Biochemist: The target is the retrotransposon gag domain-containing protein from Thelohanellus kitauei.

Target sequence: MLMESMTQLFSNANHVPAFEHFDPAKEEFGSYHKRLEHHFSSHGIIHEVDKKSRMLSWVGSATFSLLEKLLPKLHSEGTYEDLIKALSDFYGKAIHYIHARVEFNRCCLKPSQTYREWVAELRAIAKRCRFVCPNSSCQCSLVDENIRDAIIIRSPHRDIQAALLQKKAPTFEQALSIAEVMVITSRTINVIENEEPVLQVNKLDPKDSPNG

Starting minibinder sequence: MSKRRSDERKLEAILEQIEIFAEKGEHFAQRRADFLAEIREEAEEAEESGDEEAQEELREFEERLLAFFADQGEFFVERLKELQAAVSSFLKS

In silico complex, binder last:
Amino acid sequence: MLMESMTQLFSNANHVPAFEHFDPAKEEFGSYHKRLEHHFSSHGIIHEVDKKSRMLSWVGSATFSLLEKLLPKLHSEGTYEDLIKALSDFYGKAIHYIHARVEFNRCCLKPSQTYREWVAELRAIAKRCRFVCPNSSCQCSLVDENIRDAIIIRSPHRDIQAALLQKKAPTFEQALSIAEVMVITSRTINVIENEEPVLQVNKLDPKDSPNG
Amino acid sequence: MSKRRSDERKLEAILEQIEIFAEKGEHFAQRRADFLAEIREEAEEAEESGDEEAQEELREFEERLLAFFADQGEFFVERLKELQAAVSSFLKS
């Protein structure tokens, strides 16, 4: 009776094929976790203690070492959910929003792009940047301030930058309106001045002042 | 009225004036281009017909129009630059 039960326990443990190790260069951890859950489900592994033990044995030595650093009490107090959270936090959230902030800071006004189109592009990236108040009880968004600063710092138009870099800091709405209007103004000035007809050198009576 | 709302209305008025004058300046530039094209087309017709008196009259007329357009252009540019400076002055205060 006891010997058959122990034999069945060991036989059941040996029927589940090993799962591949996690390689962060090949896939995101969220995808690996979903595939691991399917492997557990298809082989009837449902208990969290069993999932923890199998994940630790399959995940690979690099990820195992990382988990020991992230969770110093891994073996005594760590749960399967703690493993998932630690790796998800390490690979997913931190890297994701930092990458989005890099994209945000690299996004410059393109040659044929209006300021409103540039702001729309910046705002789309900003959704992933976590521009929020660090106090969790504060619901303030910092998106508009970051976009305002992007306009001031990265505008290719020096006259617009000079206008916006004064003692009185503009709001986001003011910065955008000023930039749009000053682009229109500079374009109009350029059209008037650069499409002005020039006197021909071959005229016999150049630049005599007309009685006006 | 709060000071913040009064300041916002002052900026909005300046920006609105810039939009008005920029639109008028663009219309001016388009009318300048259109009118000069008409004069030059008439000058081509006078040249093809060999009408030397018409050729001279059109040349003199074009010179006067160029001077008038230069004065008008300077007015728009100067006004637009003054309004741009008003934005900077608002932000300094």
């Amino acid at each position: 009776m006891l010997m058959e039960s122990m034999t069945q326990l060991f036989s059941n443990a040996n029927h589940v094929p090993a799962f591949e190790h996690f390689d962060p260069a090949k896939e995101e951890f969220g995808s690996y976790h979903k595939r691991l859950e399917h492997h557990f489900s298809s082989h009837g592994i449902i208990h969290e203690v069993d999932k923890k033990s199998r994940m630790l044995s399959w995940v690979g030595s690099a990820t195992f070492s990382l988990l020991e650093k992230l969770l110093p009490k891994l073996h005594s107090e760590g749960t399967y959910e703690d493993l998932i959270k630690a790796l998800s936090d390490f690979y997913g959230k931190a890297i994701h929003y930092i990458h989005a902030r890099v994209e945000f800071n690299r996004c410059c006004l393109k040659p044929s792009q209006t300021y409103r189109e540039w702001v729309a592009e910046l705002r789309a990236i900003a959704k992933r940047c976590r521009f929020v108040c660090p106090n969790s009880s504060c619901q303030c968004s910092l998106v508009d301030e970051n976009i305002r600063d992007a306009i001031i710092i990265r505008s290719p138009h020096r006259d617009i930058q000079a206008a916006l870099l004064q003692k009185k800091a503009p709001t986001f709405e003011q910065a955008l309106s000023i930039a749009e209007v000053m682009v229109i103004t500079s374009r109009t000035i350029n059209v008037i001045e650069n499409e002005e007809p020039v006197l021909q050198v071959n005229k016999l009576d150049p630049k005599d002042s007309p009685n006006g | 009225m709060s000071k913040r709302r009064s300041d916002e209305r002052k900026l909005e008025a300046i920006l609105e004036q810039i939009e008005i004058f920029a639109e008028k300046g663009e219309h001016f530039a388009q009318r300048r281009a259109d009118f000069l094209a008409e004069i030059r087309e008439e000058a081509e017709e006078a040249e093809e017909s060999g009408d030397e008196e018409a050729q001279e009259e059109l040349r003199e007329f074009e010179e006067r129009l160029l001077a008038f357009f230069a004065d008008q252009g300077e007015f728009f540019v100067e006004r637009l630059k003054e309004l741009q400076a008003a934005v900077s002055s608002f932000l300094k205060s």

All structures and binding effects here are computed predictions rather than measurements.

Suppose the binder carries G25F and L80I. Is it predicted to bind more poorly?

Structural biologist: Yes, far more poorly. In the parent sequence, G25 grazes target T188 and I192, while L80 rests on target T185, T188 and I189. The mutant has no reliable pose. Phenylalanine may crowd the target helix, or the β-branched isoleucine may fit badly.

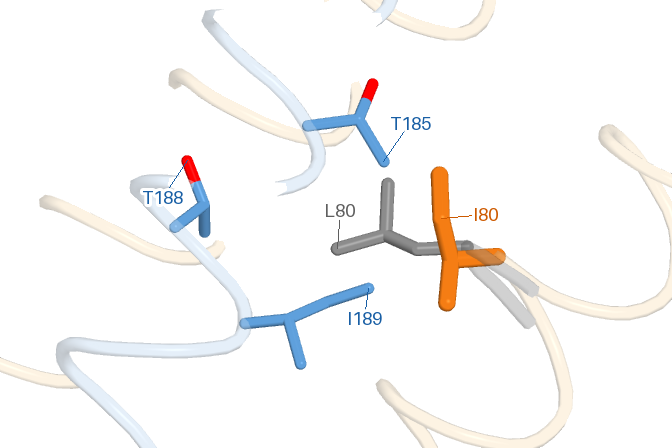
Binder L80I, overlaid on the parent pose, with the old side chain gray, the new one orange, and target T185, T188 and I189 blue. Dashes in these pictures mark polar contacts in a single prediction; the text goes by what most predictions agree on, which may be fewer bonds.

Biochemist: How does R32K with K92Y stack up against the parent sequence?

Structural biologist: Behind it in predicted binding. Binder R32 hydrogen-bonds to the backbone of target V191 and I192, and binder K92 lies against target Q166. The mutant's placement is uncertain. Lysine may fail to reproduce arginine's spread of hydrogen bonds, though the tyrosine could also contribute.

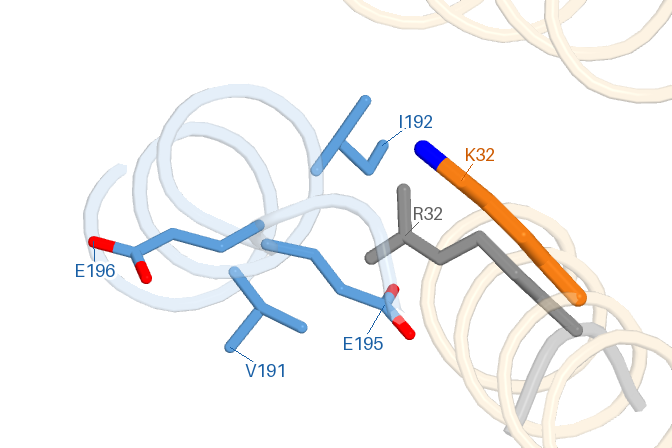
Binder R32K near target V191, I192, E195 and E196.

Biochemist: Would E63Y with V77Y strengthen the binder's grip?

Structural biologist: No, the modelled grip weakens greatly. On binder helix 2, E63 makes no consistent contact, but V77 nestles among target I189, I192 and E193. No dependable pose emerges, perhaps because tyrosine is too large for valine's space.

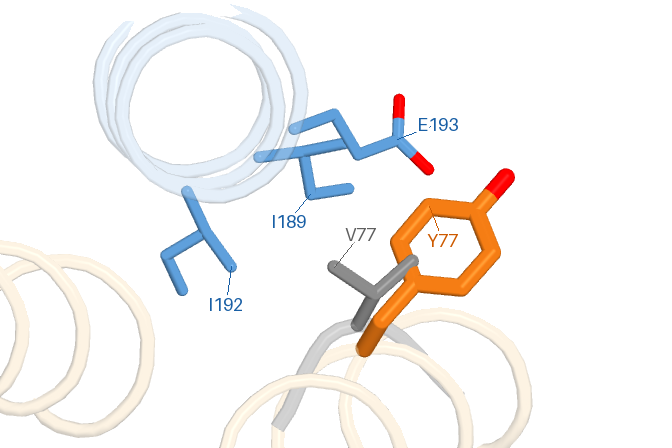
Binder V77Y, overlaid on the parent pose, near target I189, I192 and E193.

Biochemist: Classify L11V with E63K: affinity-enhancing, affinity-reducing or neutral?

Structural biologist: Strongly affinity-reducing, by prediction. L11, on binder helix 1, contacts target Q174 and I178, which the shorter valine may struggle to reach. E63K also reverses a charge, and without a trustworthy pose the cause stays open.

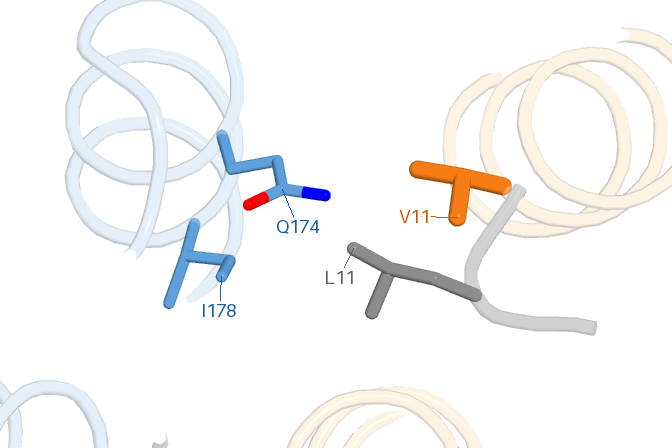
Binder L11V beside target Q174 and I178.

Biochemist: Suppose G25W and S93W are present. Is this a poorer binder?

Structural biologist: Yes, it is predicted to be much poorer. Binder G25 only brushes target T188 and I192, as the terminal S93 does target K168. The mutant cannot be placed with confidence. Both mutants with a ring at 25 fare badly, suggesting little room there, although each carries a second mutation.

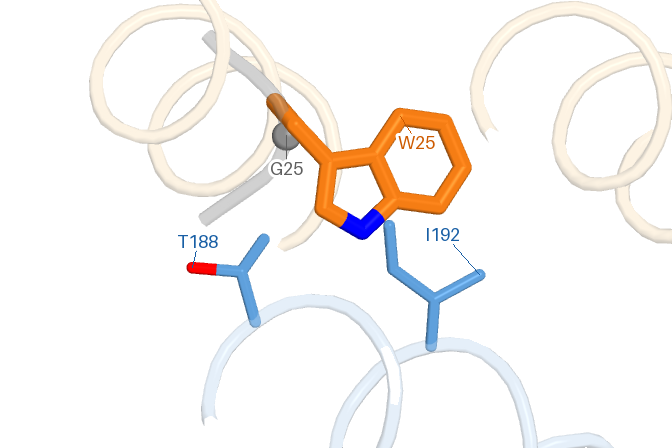
Binder G25W, overlaid on the parent pose, near target T188 and I192.

Biochemist: How does F90L with K92S compare with the parent sequence?

Structural biologist: It falls behind in computed binding. Binder F90 skims target K168, whereas leucine finds no lasting contact. Serine at 92 still meets target Q166. Binder R32 and L91 gain target E196 and K167 respectively, but binder L11 loses target Q174, and L91 loses target Q166. The smaller side chains may loosen this end of the interface.

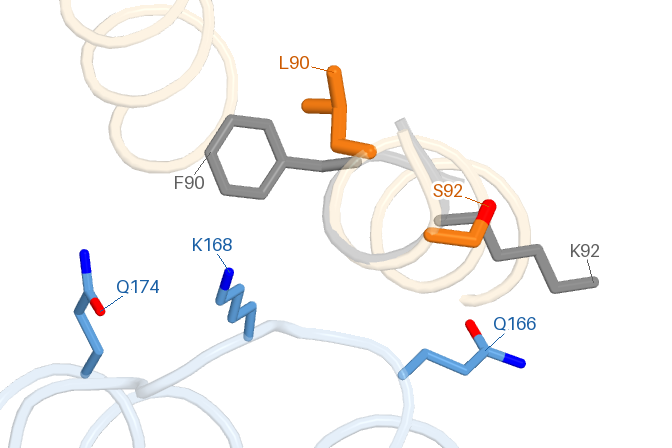
Binder K92S and F90L with target Q166, K168 and Q174.

Biochemist: Would A22Y with V77Y tighten the grip?

Structural biologist: No, predicted binding drops sharply. Binder A22 lightly touches target I184 and T188, and V77 sits against target I189, I192 and E193. With two tyrosines there is no convincing pose. Crowding is plausible at either site, and V77Y now appears in two much weaker predictions.

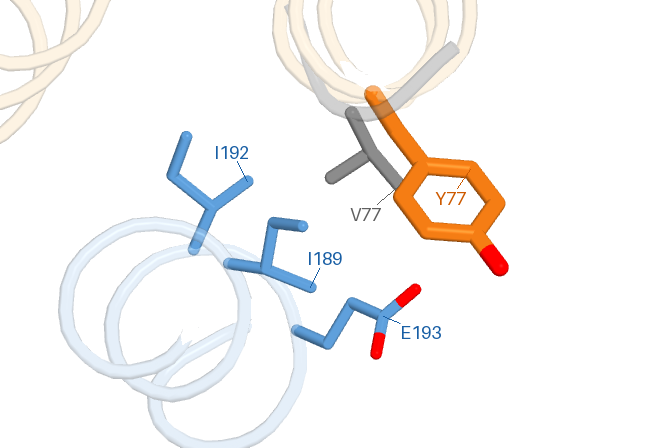
Binder V77Y, superimposed on the parent pose, beside target I189, I192 and E193.

Biochemist: How would you classify L80Y alone?

Structural biologist: Strongly affinity-reducing in the model. Leucine fits against target T185, T188 and I189, and replacing it is enough to leave the pose unresolved. That patch of threonine methyl groups and isoleucine probably suits an aliphatic side chain better than a long, hydroxyl-tipped ring.

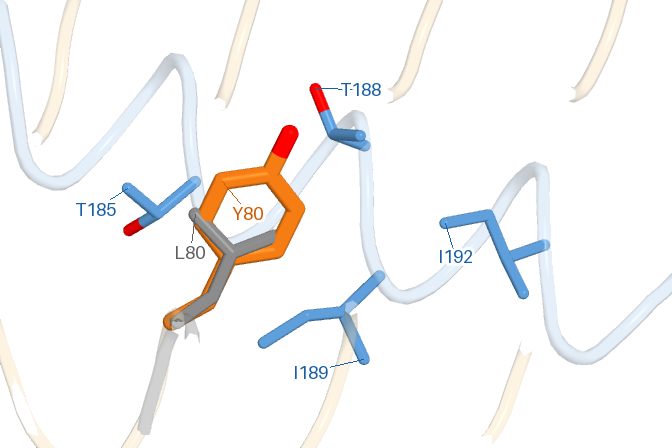
Binder L80Y with target T185, T188, I189 and I192.

Biochemist: Suppose the mutations are E56R and K81R. Does the binder become poorer?

Structural biologist: No, it is predicted to bind better. Binder position 56 has no regular target contact before or after. R81, like the lysine, lies on target I189 and forms a salt bridge with target E193. These unchanged contacts don't explain the gain. Both mutations enter the parent sequence.

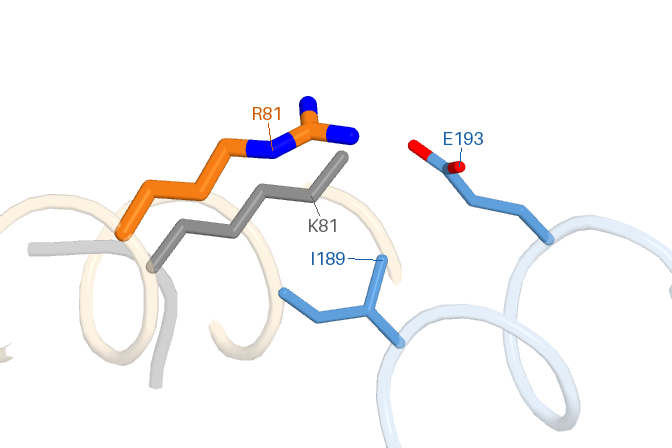
Binder K81R beside target I189 and E193.

Biochemist: How does A22V with A29L stack up against that parent sequence?

Structural biologist: Far behind in predicted binding. Binder V22 meets target I184, and L29 meets target V191 and I192, but the pose shifts. Binder R32 loses its hydrogen bond to target V191, D7 its salt bridge to target K168, and E19 its contact with target V181. New contacts from binder Q84 and L91 to target S186 and K167 apparently cannot compensate.

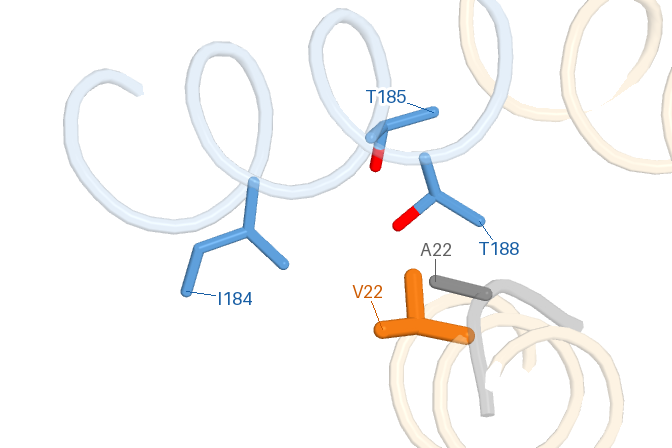
Binder A22V near target I184, T185 and T188.

Biochemist: Would A29L with A33R strengthen binding?

Structural biologist: No, the computed grip weakens. L29 rests on target V191 and I192, where alanine only grazed V191. Position 33, previously unengaged, forms a salt bridge with target E195, and binder Q84 hydrogen-bonds to target S186. However, binder R32 loses both backbone hydrogen bonds and its packing against target I192. Leucine may be displacing it, since R32 suffers in both A29L mutants.

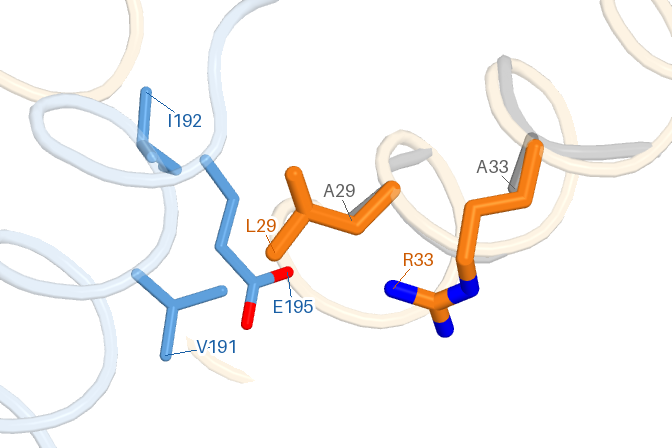
Binder A29L and A33R, with the parent overlaid on the new pose, near target V191, I192 and E195.

Biochemist: Is F90W affinity-enhancing, affinity-reducing or neutral?

Structural biologist: Affinity-enhancing, by prediction. Where phenylalanine hardly reaches target K168, tryptophan lies against target K167, Q174 and I178, and binder L91 also gains target K167. The larger ring probably buries more surface, outweighing the lost contacts of binder D7, E19 and L91 with target K168, V181 and Q166. F90W joins the parent sequence.

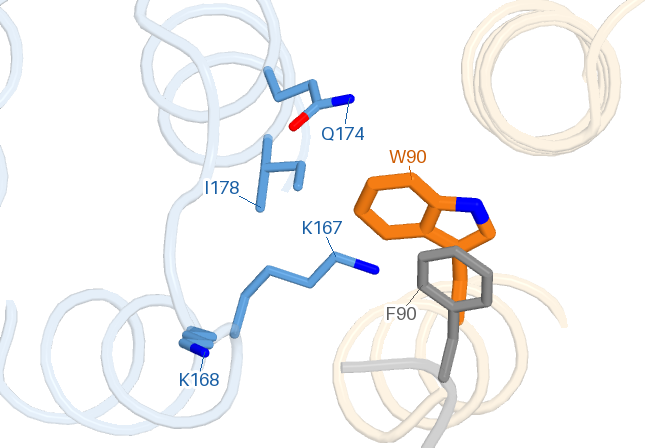
Binder F90W with target K167, K168, Q174 and I178.

Biochemist: Suppose L66V and L80D are added. Is binding poorer?

Structural biologist: Yes, far poorer in the prediction. Binder L66 contacts target L199, and L80 covers target T185, T188 and I189. The mutant has no well-defined pose. Burying aspartate's charge on that patch is probably costly, and shortening residue 66 may add to the loss.

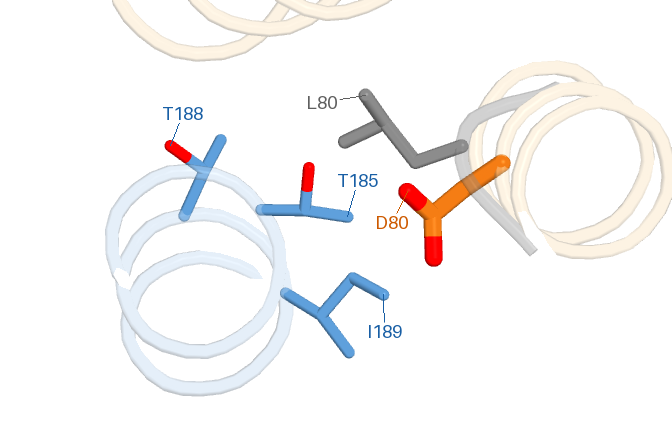
Binder L80D, overlaid on the parent pose, near target T185, T188 and I189.

Biochemist: Where does R32W with L91A stand against the parent sequence?

Structural biologist: Far behind in modelled binding. Binder R32 bonds to the backbone of target V191 and I192, while L91 sits against target A163, K167 and I178. The new contacts are uncertain, but tryptophan cannot match arginine's hydrogen bonding and alanine removes most of leucine's nonpolar surface, so both ends of the interface may suffer.

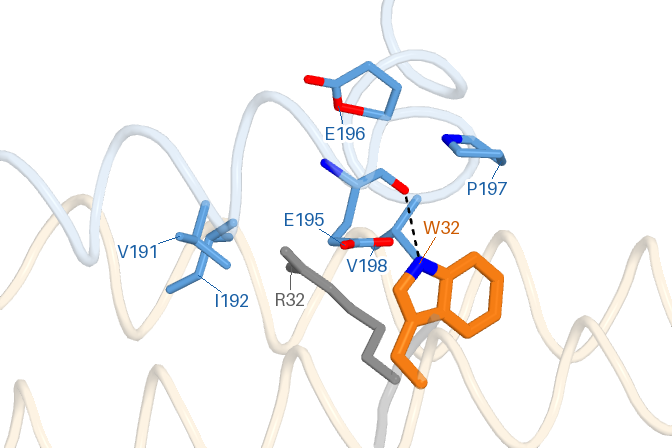
Binder R32W near target V191, I192 and E195 through V198.

Biochemist: Would A22V with A33R strengthen the grip?

Structural biologist: Yes, predicted binding strengthens. Valine turns alanine's glancing contact into packing against target I184 and T185, and R33 adds a salt bridge to target E195. Binder D7 pairs with target K167, and binder Q84 and V87 gain target M182, while binder E26 and F76 let go of target T188 and I192. Each mutation fared badly alongside A29L, which points to that leucine as the problem, although the parent sequence has since gained W90. Both are carried forward, with their separate contributions unknown.

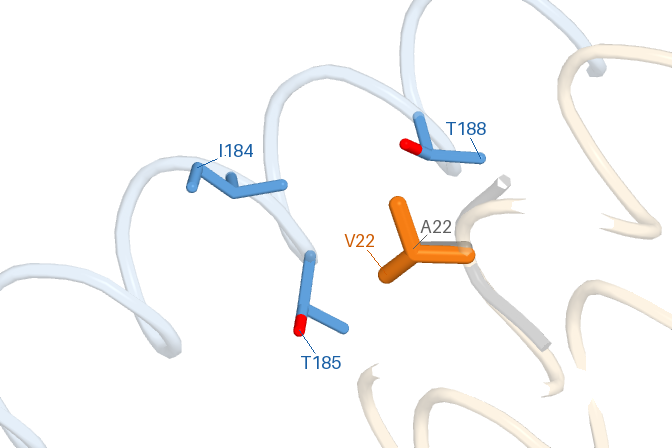
Binder A22V beside target I184, T185 and T188.

Biochemist: How do you classify D34A with V87I?

Structural biologist: Neutral for predicted affinity. Neither residue at binder position 34 engages the target consistently, and I87 touches target I178 and M182 just as valine does. The extra carbon seems tolerated without clear benefit, so the parent sequence stays.

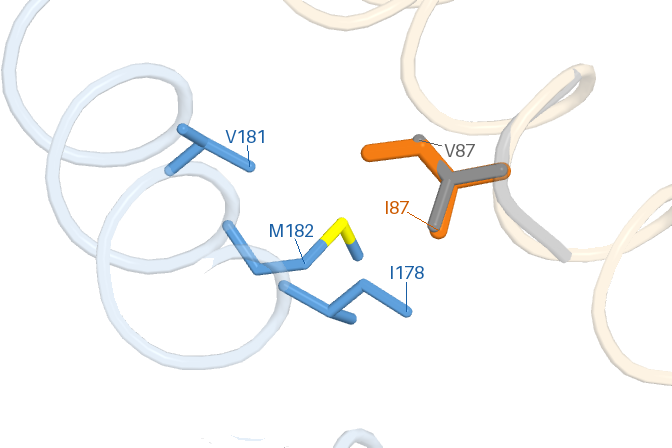
Binder V87I with target I178, V181 and M182.

Biochemist: Which design is best overall?

Structural biologist: The one carrying A22V, A33R, E56R, K81R and F90W. It is predicted to bind far better than the start, with a confidently modelled interface.

Final sequence: MSKRRSDERKLEAILEQIEIFVEKGEHFAQRRRDFLAEIREEAEEAEESGDEEAQRELREFEERLLAFFADQGEFFVERLRELQAAVSSWLKS

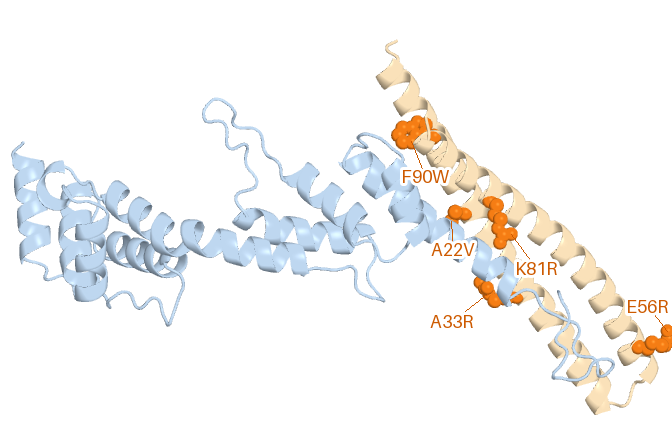
The final complex, with the target pale blue, the binder pale orange, and side chains that differ from the start as orange spheres.

Biochemist: What does this target want from a binder?

Structural biologist: The predictions favor two helices laying nonpolar side chains along the target helix from Q174 to I192. Binder L11, L15, I18, V22, F28, V77, L80 and V87 form that face, with leucine at 80 the best-supported preference and isoleucine apparently acceptable at 87. At one end, tryptophan at 90 is the only individually demonstrated gain, and it joins L91 against target K167 and I178. At the other, binder L36 and L66 meet the target loop around P197.

Arginines suit the polar partners: binder R32 for the backbone of target V191 and I192, R33 for target E195, and R81 for target E193.

The predictions disfavor tyrosine at binder position 80. From paired mutations, and so less certainly, they also disfavor aspartate or isoleucine there, aromatic rings at 22, 25 or 77, shorter side chains at 11 or 91, replacing R32, and leucine at 29, whose added packing seems to cost R32 its hydrogen bonding.